# Minibinder variants against the DUF386 domain-containing protein from Bacillota

Target sequence: MIRGNINRREDWAAYPEAVQRALAYLGDTDFSTLEPGTYEVEGKDIYAMLQTMQTDLLENRRPEAHVVYIDIQYLLEGEERMGWAEVNGDAVVTEDKRPDKDMVYYQAPAQEAFIDLVPGEFVVFFPSDIHRPGCCVSEPMPIRKVVVKIRAALA
Starting design, a 70-residue minibinder: GRPFTDADRAELERLIASLYQLQRELRELEELYRRRGAGEDLMDPYYDYMADQIGFRMERAREKIRELFQ

Backbone model:
């Protein structure tokens, strides 16, 4: 898991090259002119989802992980809390949608940590990272964010 | 059954409002994809993810409503 800020490009040299290209896309795109949906960055190897949603109570959000793709979750508007834990032998799968969808849902991990984001901040989640996005910090509110999917083989 | 309190009524109202909001979000998602005229090549990841999330959150709200009426 990597936590960063879109305005600190000097830090990006330490990240995988595919992550750097995805961050360049995020930093160079004016999302205020775009509607929610899927946008290709490098075909199906790197693509972005512009999302508008309401955050929710922690109990109404499911921890998730991805195996084929790395996530970059980048907050544009509002505030968002995300749960995080490493996948380990104690992780309890509640739903596995593979191979049709790159999604595994989990029961809340015993050692879940929480990350509060403000606009301009992003988090990179690798396949070893269970994450619970879309949680409210204090009470449910609207957010806009971009989730970039990077084929994990590129990293 | 237990008495249905003012707090229970307020929670029911919040849950019903949440369901209306989620239903509106689903209609907006469906309208977006109707406007785009999805082709057969579009297994659209945004639609799949959002529809799944909305569906789960609606079921959670329904479960909480059922629990109020134990």
């Amino acid at each position: 898991m990597i936590r960063g800020n879109i305005n600190r490009r000097e830090d990006w040299a330490a990240y995988p090259e595919a992550v750097q290209r995805a961050l360049a896309y995020l930093g160079d795109t004016d999302f205020s002119t775009l509607e929610p949906g899927t946008y290709e960055v490098e075909g199906k190897d790197i693509y972005a989802m512009l999302q508008t949603m309401q955050t929710d109570l922690l109990e109404n959000r499911r921890p998730e992980a991805h195996v084929v793709y790395i996530d970059i979750q980048y907050l544009l508007e509002g505030e968002e809390r995300m749960g995080w834990a490493e996948v380990n032998g104690d992780a309890v799968v509640t739903e596995d949608k593979r191979p049709d969808k790159d999604m595994v849902y989990y029961q809340a991990p015993a050692q879940e940590a929480f990350i509060d984001l403000v606009p301009g901040e992003f988090v990179v989640f690798f396949p070893s990272d269970i994450h619970r996005p879309g949680c409210c910090v204090s009470e449910p509110m609207p957010i806009r964010k971009v989730v970039v999917k990077i084929r994990a083989a590129l990293a | 059954g237990r008495p249905f309190t003012d707090a229970d009524r307020a929670e029911l109202e919040r849950l019903i409002a949440s369901l209306y909001q989620l239903q509106r979000e689903l209609r907006e998602l469906e309208e977006l994809y109707r406007r785009r005229g999805a082709g057969e090549d579009l297994m659209d990841p945004y639609y799949d993810y959002m529809a799944d999330q909305i569906g789960f959150r609606m079921e959670r709200a329904r479960e909480k409503i059922r629990e109020l009426f134990q």

The structures here were predicted by computer, and the verdicts on binding were computed from those structures; nothing was measured.

1. Variant 1 put valine in place of Met50 and serine in place of Arg57, both on the binder's second helix. It was predicted to bind worse than the template, at this point the starting design, which therefore stayed. Met50 had only grazed the target's Thr52 and Met53, and valine made a similarly light contact with Gln51. Arg57 had done more: its side chain formed a salt bridge with the target's Asp56 and hydrogen-bonded to the backbone of Gln54. Serine is short and uncharged, so losing that salt bridge probably contributed.

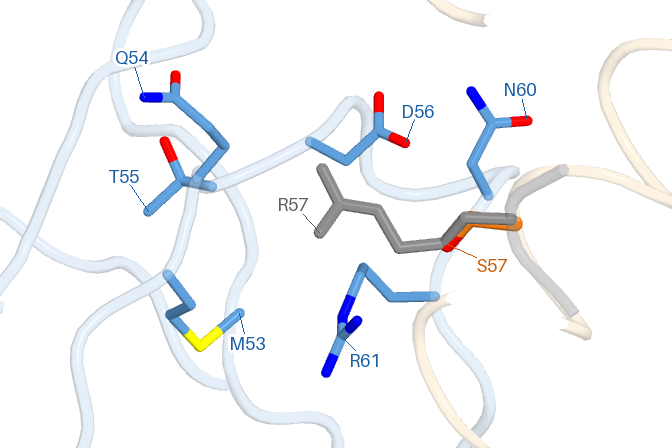
Serine in place of Arg57, near the target's Gln54, Asp56 and Arg61; the old side chain is gray, the new one orange and the target's residues blue. Each close-up shows one of several predicted models, with close polar atoms joined by dashes; the text goes by what most predictions agree on, which may be fewer bonds.

2. Variant 2 combined phenylalanine in place of Arg35, on the first helix, with isoleucine in place of Lys64, near the end of the second. The modelled interaction got much weaker, and the template was kept. Arg35 had paired with the target's Glu35, and Lys64 with its Glu59, where it also hydrogen-bonded to Asn60. No reliable placement was predicted for the new side chains. Both swaps removed a positive charge facing a negative one, a likely reason for the drop, though the two were not separated.

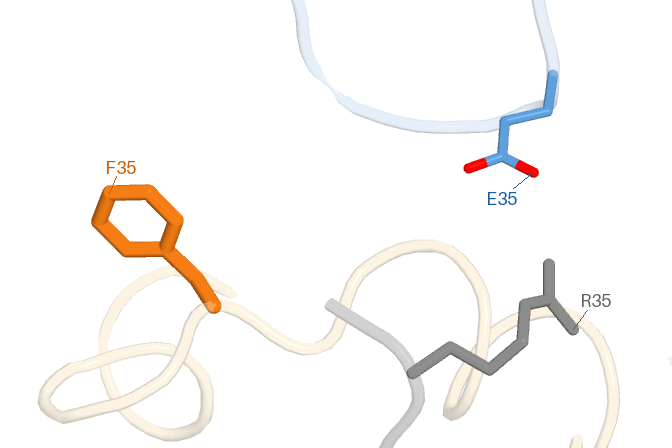
Phenylalanine in place of Arg35, laid onto the earlier design's pose, with the target's Glu35.

3. In variant 3, leucine in place of Phe56 came with lysine in place of its neighbor Arg57. A large loss was predicted, so the template did not change. Phe56 had packed against the target's Arg62, while Arg57 held Asp56 and the backbone of Gln54. The model gave no dependable pose for the replacements, so their contacts cannot explain the result. Lysine keeps the positive charge of arginine, which suggests that charge alone was not the whole story here.

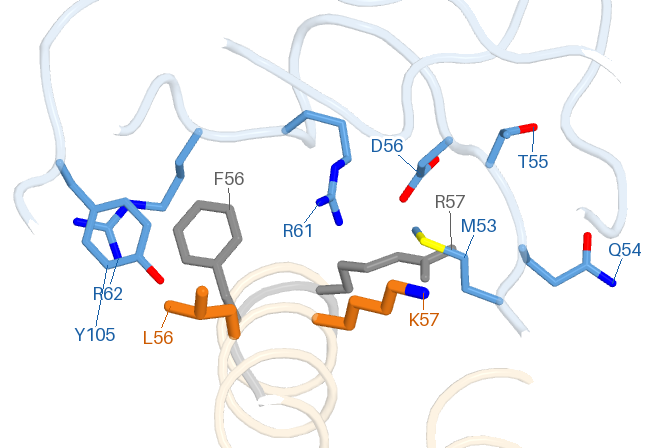
Lysine in place of Arg57 and leucine in place of Phe56, near the target's Gln54, Asp56 and Arg62.

4. Variant 4 was a single swap on the second helix, tryptophan in place of Asp48. The predicted effect was positive, and this variant became the template. Asp48 had formed a salt bridge with the target's Lys101. Tryptophan gave that up but packed across Lys97, Lys101 and Met103, and the backbone of the binder's Leu42 gained a hydrogen bond to Lys101. A large aromatic ring can cover the long side chains of lysine and methionine, which probably outweighed the lost charge pair.

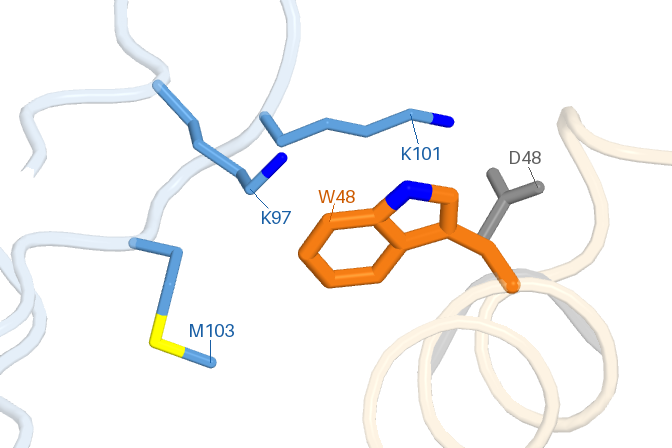
Tryptophan in place of Asp48, with the target's Lys97, Lys101 and Met103.

5. Variant 5 placed alanine in place of Glu67, close to the end of the second helix. Predicted binding was about the same, and the template stayed. Neither side chain had a steady contact with the target, which fits the lack of any clear effect.

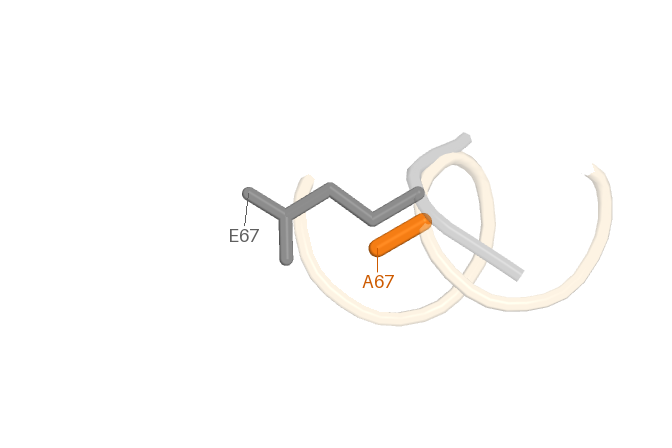
Alanine in place of Glu67, with no target residue close enough to be drawn.

6. Variant 6 brought together glutamine in place of Leu42 and methionine in place of Asp52, both on the second helix. It was predicted to destabilize the complex strongly, and the template was retained. The backbone of Leu42 had hydrogen-bonded to the target's Lys101. Asp52 had formed salt bridges with Arg62 and Lys97 and a hydrogen bond to Tyr105. Neither new side chain was placed with confidence. Methionine has no charge to offer two basic residues, so its arrival may explain much of the loss, but glutamine's share is unknown.

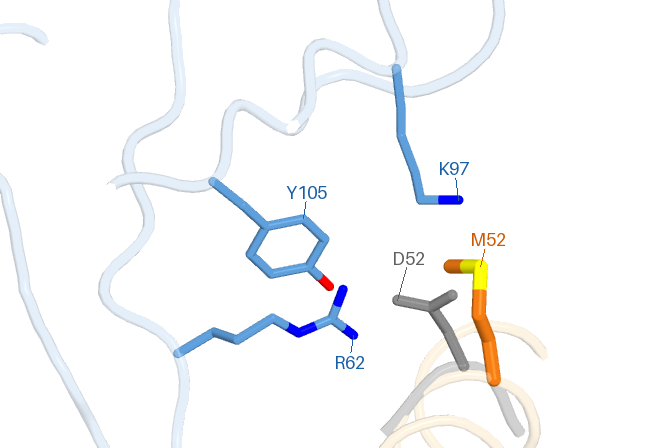
Methionine in place of Asp52, laid onto the earlier design's pose, with the target's Arg62, Lys97 and Tyr105.

7. Variant 7 returned aspartate in place of Trp48 and added methionine in place of Arg57. The modelled interaction became far weaker, leaving the template unchanged. Asp48 recovered its salt bridge with the target's Lys101 but lost the wider packing over Lys97 and Met103. Methionine made only a light contact with Asp56, where arginine had paired with it. Lys64 also lost its salt bridge with Glu59. Methionine's lack of charge probably hurt at position 57, although the two swaps cannot be told apart.

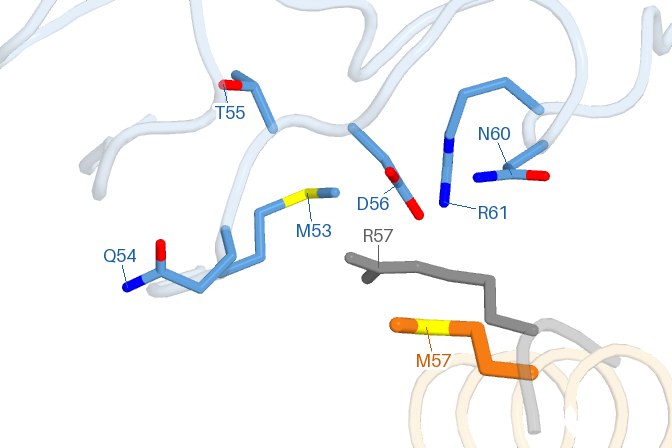
Methionine in place of Arg57, near the target's Gln54, Asp56 and Arg61.

8. Variant 8 carried alanine in place of Arg36, on the first helix, and glutamine in place of Lys64, on the second. A large predicted loss followed, and the template held. Arg36 had formed a salt bridge with the target's Glu35 and hydrogen-bonded to the backbone of Pro36; alanine reached nothing steadily. Glutamine only brushed Asn60 and no longer paired with Glu59. Each swap removed a positive charge beside an acidic residue, the likeliest common cause.

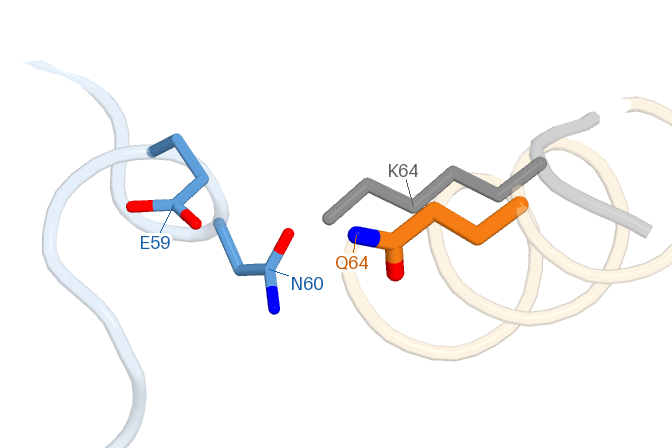
Glutamine in place of Lys64, with the target's Glu59 and Asn60.

9. Variant 9 tested tryptophan in place of Phe56 by itself. It made no real difference to predicted binding, and the template was not replaced. Phenylalanine had packed on the target's Arg62; tryptophan did the same and also covered Asn60. Meanwhile, the binder's Arg60 lost its hydrogen bond to the backbone of Glu59. The extra packing and the lost bond may have roughly cancelled out.

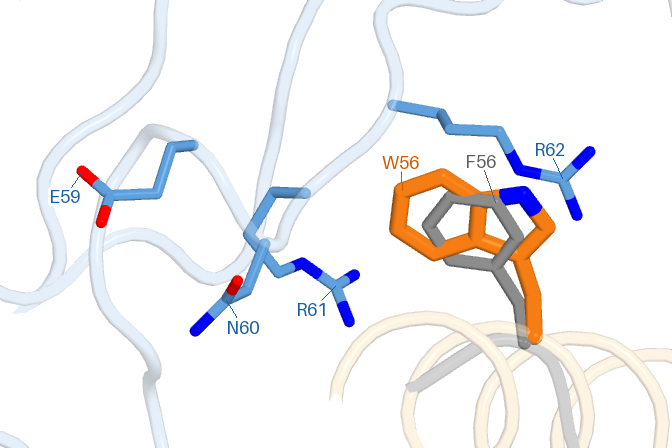
Tryptophan in place of Phe56, near the target's Glu59, Asn60 and Arg62.

10. Variant 10 joined alanine in place of Glu25, on the first helix, to phenylalanine in place of Arg57. It was predicted to bind far worse, so the template remained. Glu25 had made only a slight contact with the target's Gln54, and alanine made none that lasted. Phenylalanine packed on Asn60, Arg61 and Arg62, but the salt bridge to Asp56 was gone. So were those from Asp52 to Arg62 and from Lys64 to Glu59. New packing apparently did not make up for the lost charge pairs.

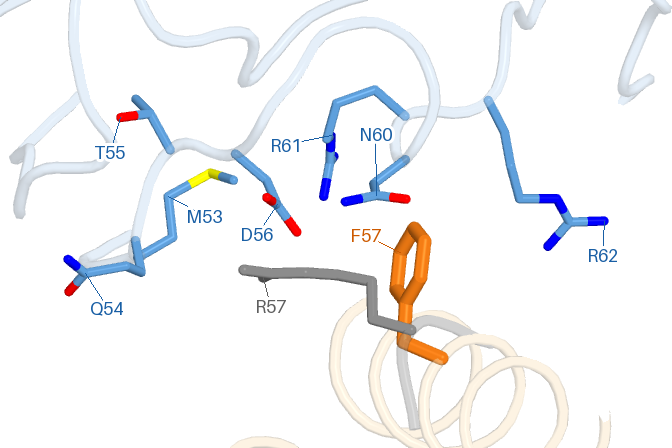
Phenylalanine in place of Arg57, near the target's Asp56, Asn60, Arg61 and Arg62.

11. Variant 11 paired tyrosine in place of Phe56 with glutamine in place of Lys64. The predicted effect was negative, and the template carried on. Tyrosine still packed on the target's Arg62, much as phenylalanine had. Glutamine kept only a faint contact with Asn60 and lost the salt bridge to Glu59. That missing charge pair is the more visible change, though the swaps were not tested separately.

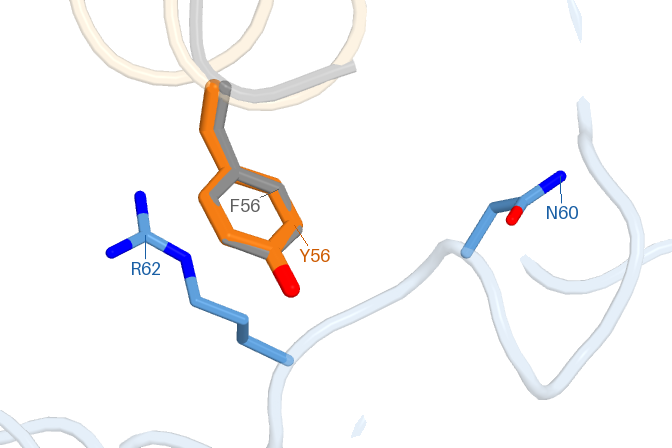
Tyrosine in place of Phe56, with the target's Asn60 and Arg62.

12. Variant 12 had lysine in place of Glu25 and phenylalanine in place of Leu32, both on the first helix. A loss was predicted, and the template stood. Leu32 had packed on the target's Glu35 and Pro36, whereas phenylalanine touched them only lightly. Lysine found no steady partner. Nearby, Arg35 lost its salt bridge with Glu35, and Arg36 its hydrogen bond to the backbone of Pro36. The bulkier ring may have fitted this edge poorly, but lysine's part in the result is unresolved.

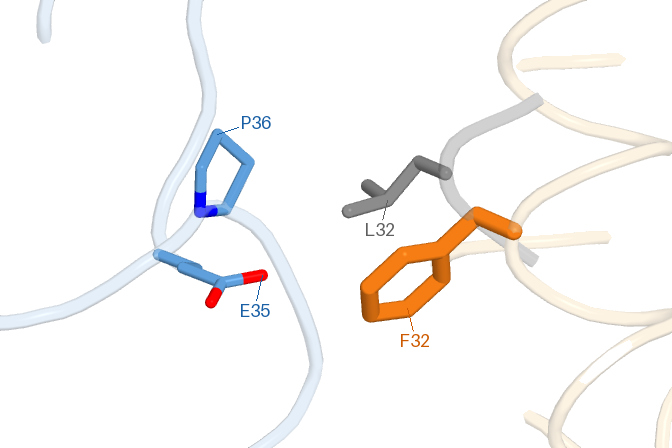
Phenylalanine in place of Leu32, with the target's Glu35 and Pro36.

13. Variant 13 was one swap on the second helix, valine in place of Gln53. The modelled interaction got much weaker, and the template was left alone. Gln53 had hydrogen-bonded to the target's Arg61 and Tyr105. Valine's side chain cannot form hydrogen bonds, which probably explains the loss, although the model did not settle on a trustworthy pose for it.

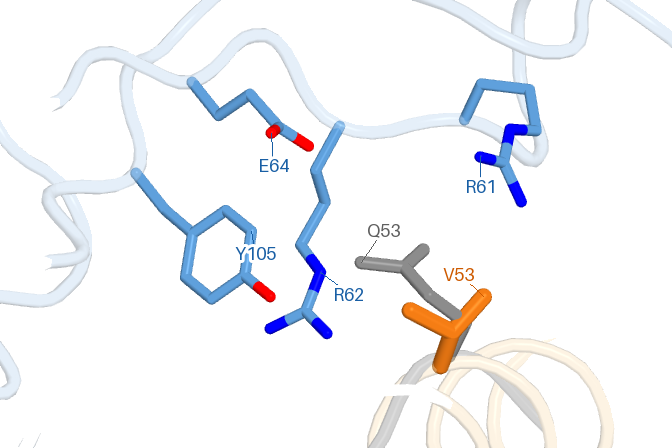
Valine in place of Gln53, laid onto the earlier design's pose, with the target's Arg61, Glu64 and Tyr105.

14. Variant 14 made two swaps, glutamine in place of Glu30 on the first helix and threonine in place of Pro45 at the start of the second. A gain was predicted, and this variant became the new template. Residue 30 had no steady target contact before or after. Proline had packed on the target's Thr38, Tyr47 and Met49, while threonine only skimmed Tyr47. The new contacts came from neighbors: Arg36 hydrogen-bonded to Tyr39 and to the backbone of Thr38, and Asp41 packed on Lys44. Some others were lost, including Asp44's hydrogen bond to Thr38. The contacts do not show which swap helped.

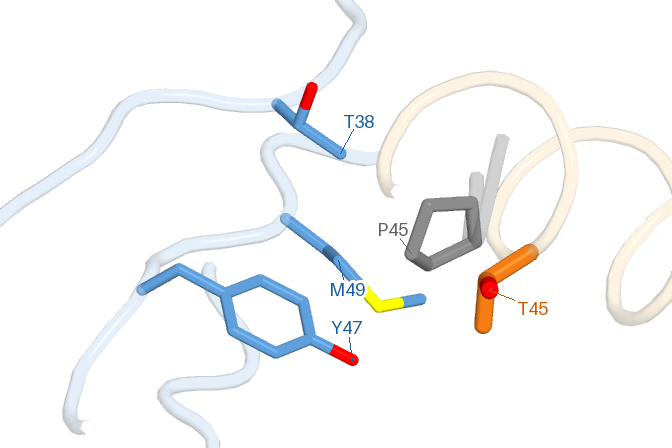
Threonine in place of Pro45, with the target's Thr38, Tyr47 and Met49.

15. Variant 15 introduced glutamate in place of Leu32 and glutamate in place of Asp41. It was predicted to bind worse, and the template was kept. Residue 32 still packed on the target's Pro36, and residue 41 still paired with Lys44. Tyr46, however, lost its hydrogen bond to the backbone of Leu50 and its packing on Gln51. A negative charge at position 32, near the target's Glu35, may have been unfavorable, but the pair was not separated.

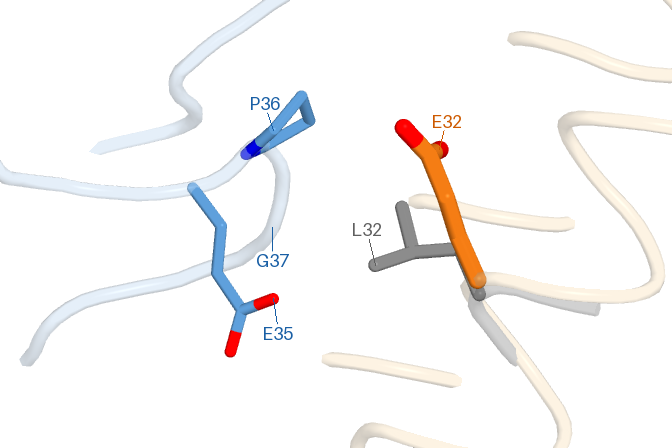
Glutamate in place of Leu32, near the target's Glu35, Pro36 and Gly37.

16. Variant 16 swapped in glutamine in place of Arg14, on the first helix. Predicted binding hardly moved, so the template stayed. Neither side chain made a steady contact with the target. Gln53 gained a hydrogen bond to Arg61, with no clear benefit.

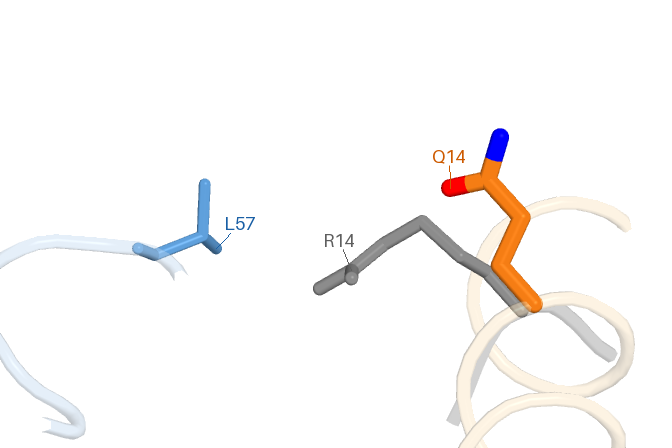
Glutamine in place of Arg14, with the target's Leu57.

The best design overall was variant 14, which carried Trp48 from variant 4 together with Gln30 and Thr45. It was predicted to bind far better than the starting design.

Final design: GRPFTDADRAELERLIASLYQLQRELRELQELYRRRGAGEDLMDTYYWYMADQIGFRMERAREKIRELFQ

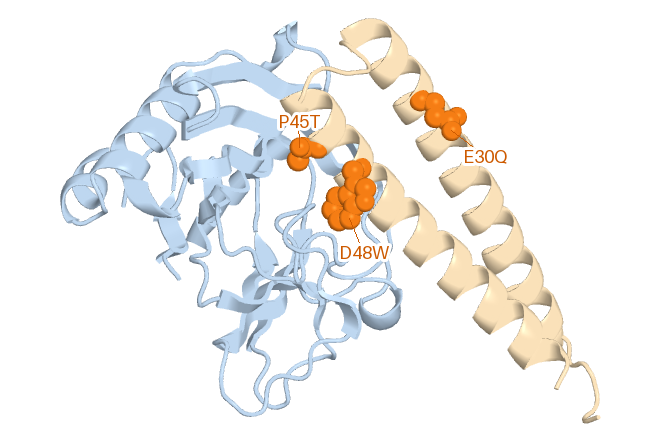
The whole final complex, with the target in pale blue, the binder in pale orange and the side chains that differ from the start as orange spheres.

**What this target wants from a binder**

The predictions favor a second helix that does most of the work, with the first helix supporting it. At position 48, a broad aromatic side chain over the target's Lys97, Lys101 and Met103 was favored over aspartate, the clearest single gain. Position 53 favors glutamine, which can hydrogen-bond; valine alone brought a large predicted loss. Position 56 accepts phenylalanine or tryptophan against Arg62.

Charge matters around these contacts. Arginine at 35 and 36 suits the target's Glu35, lysine at 64 suits Glu59, and aspartate at 52 suits Arg62. Arginine is the safest choice at 57, beside Asp56, since serine, lysine, methionine and phenylalanine all appeared in weaker variants. Every swap at these five positions came with another, so their individual weight is uncertain. The same doubt covers leucine at 32, where phenylalanine and glutamate both featured in predicted losses, and the gain seen with Gln30 and Thr45.

The predictions advise against giving up charge partners for greasy side chains, or hydrogen-bonding groups for ones that cannot bond. Positions 14 and 67, which lie away from the target, tolerated their swaps and look free to serve other needs.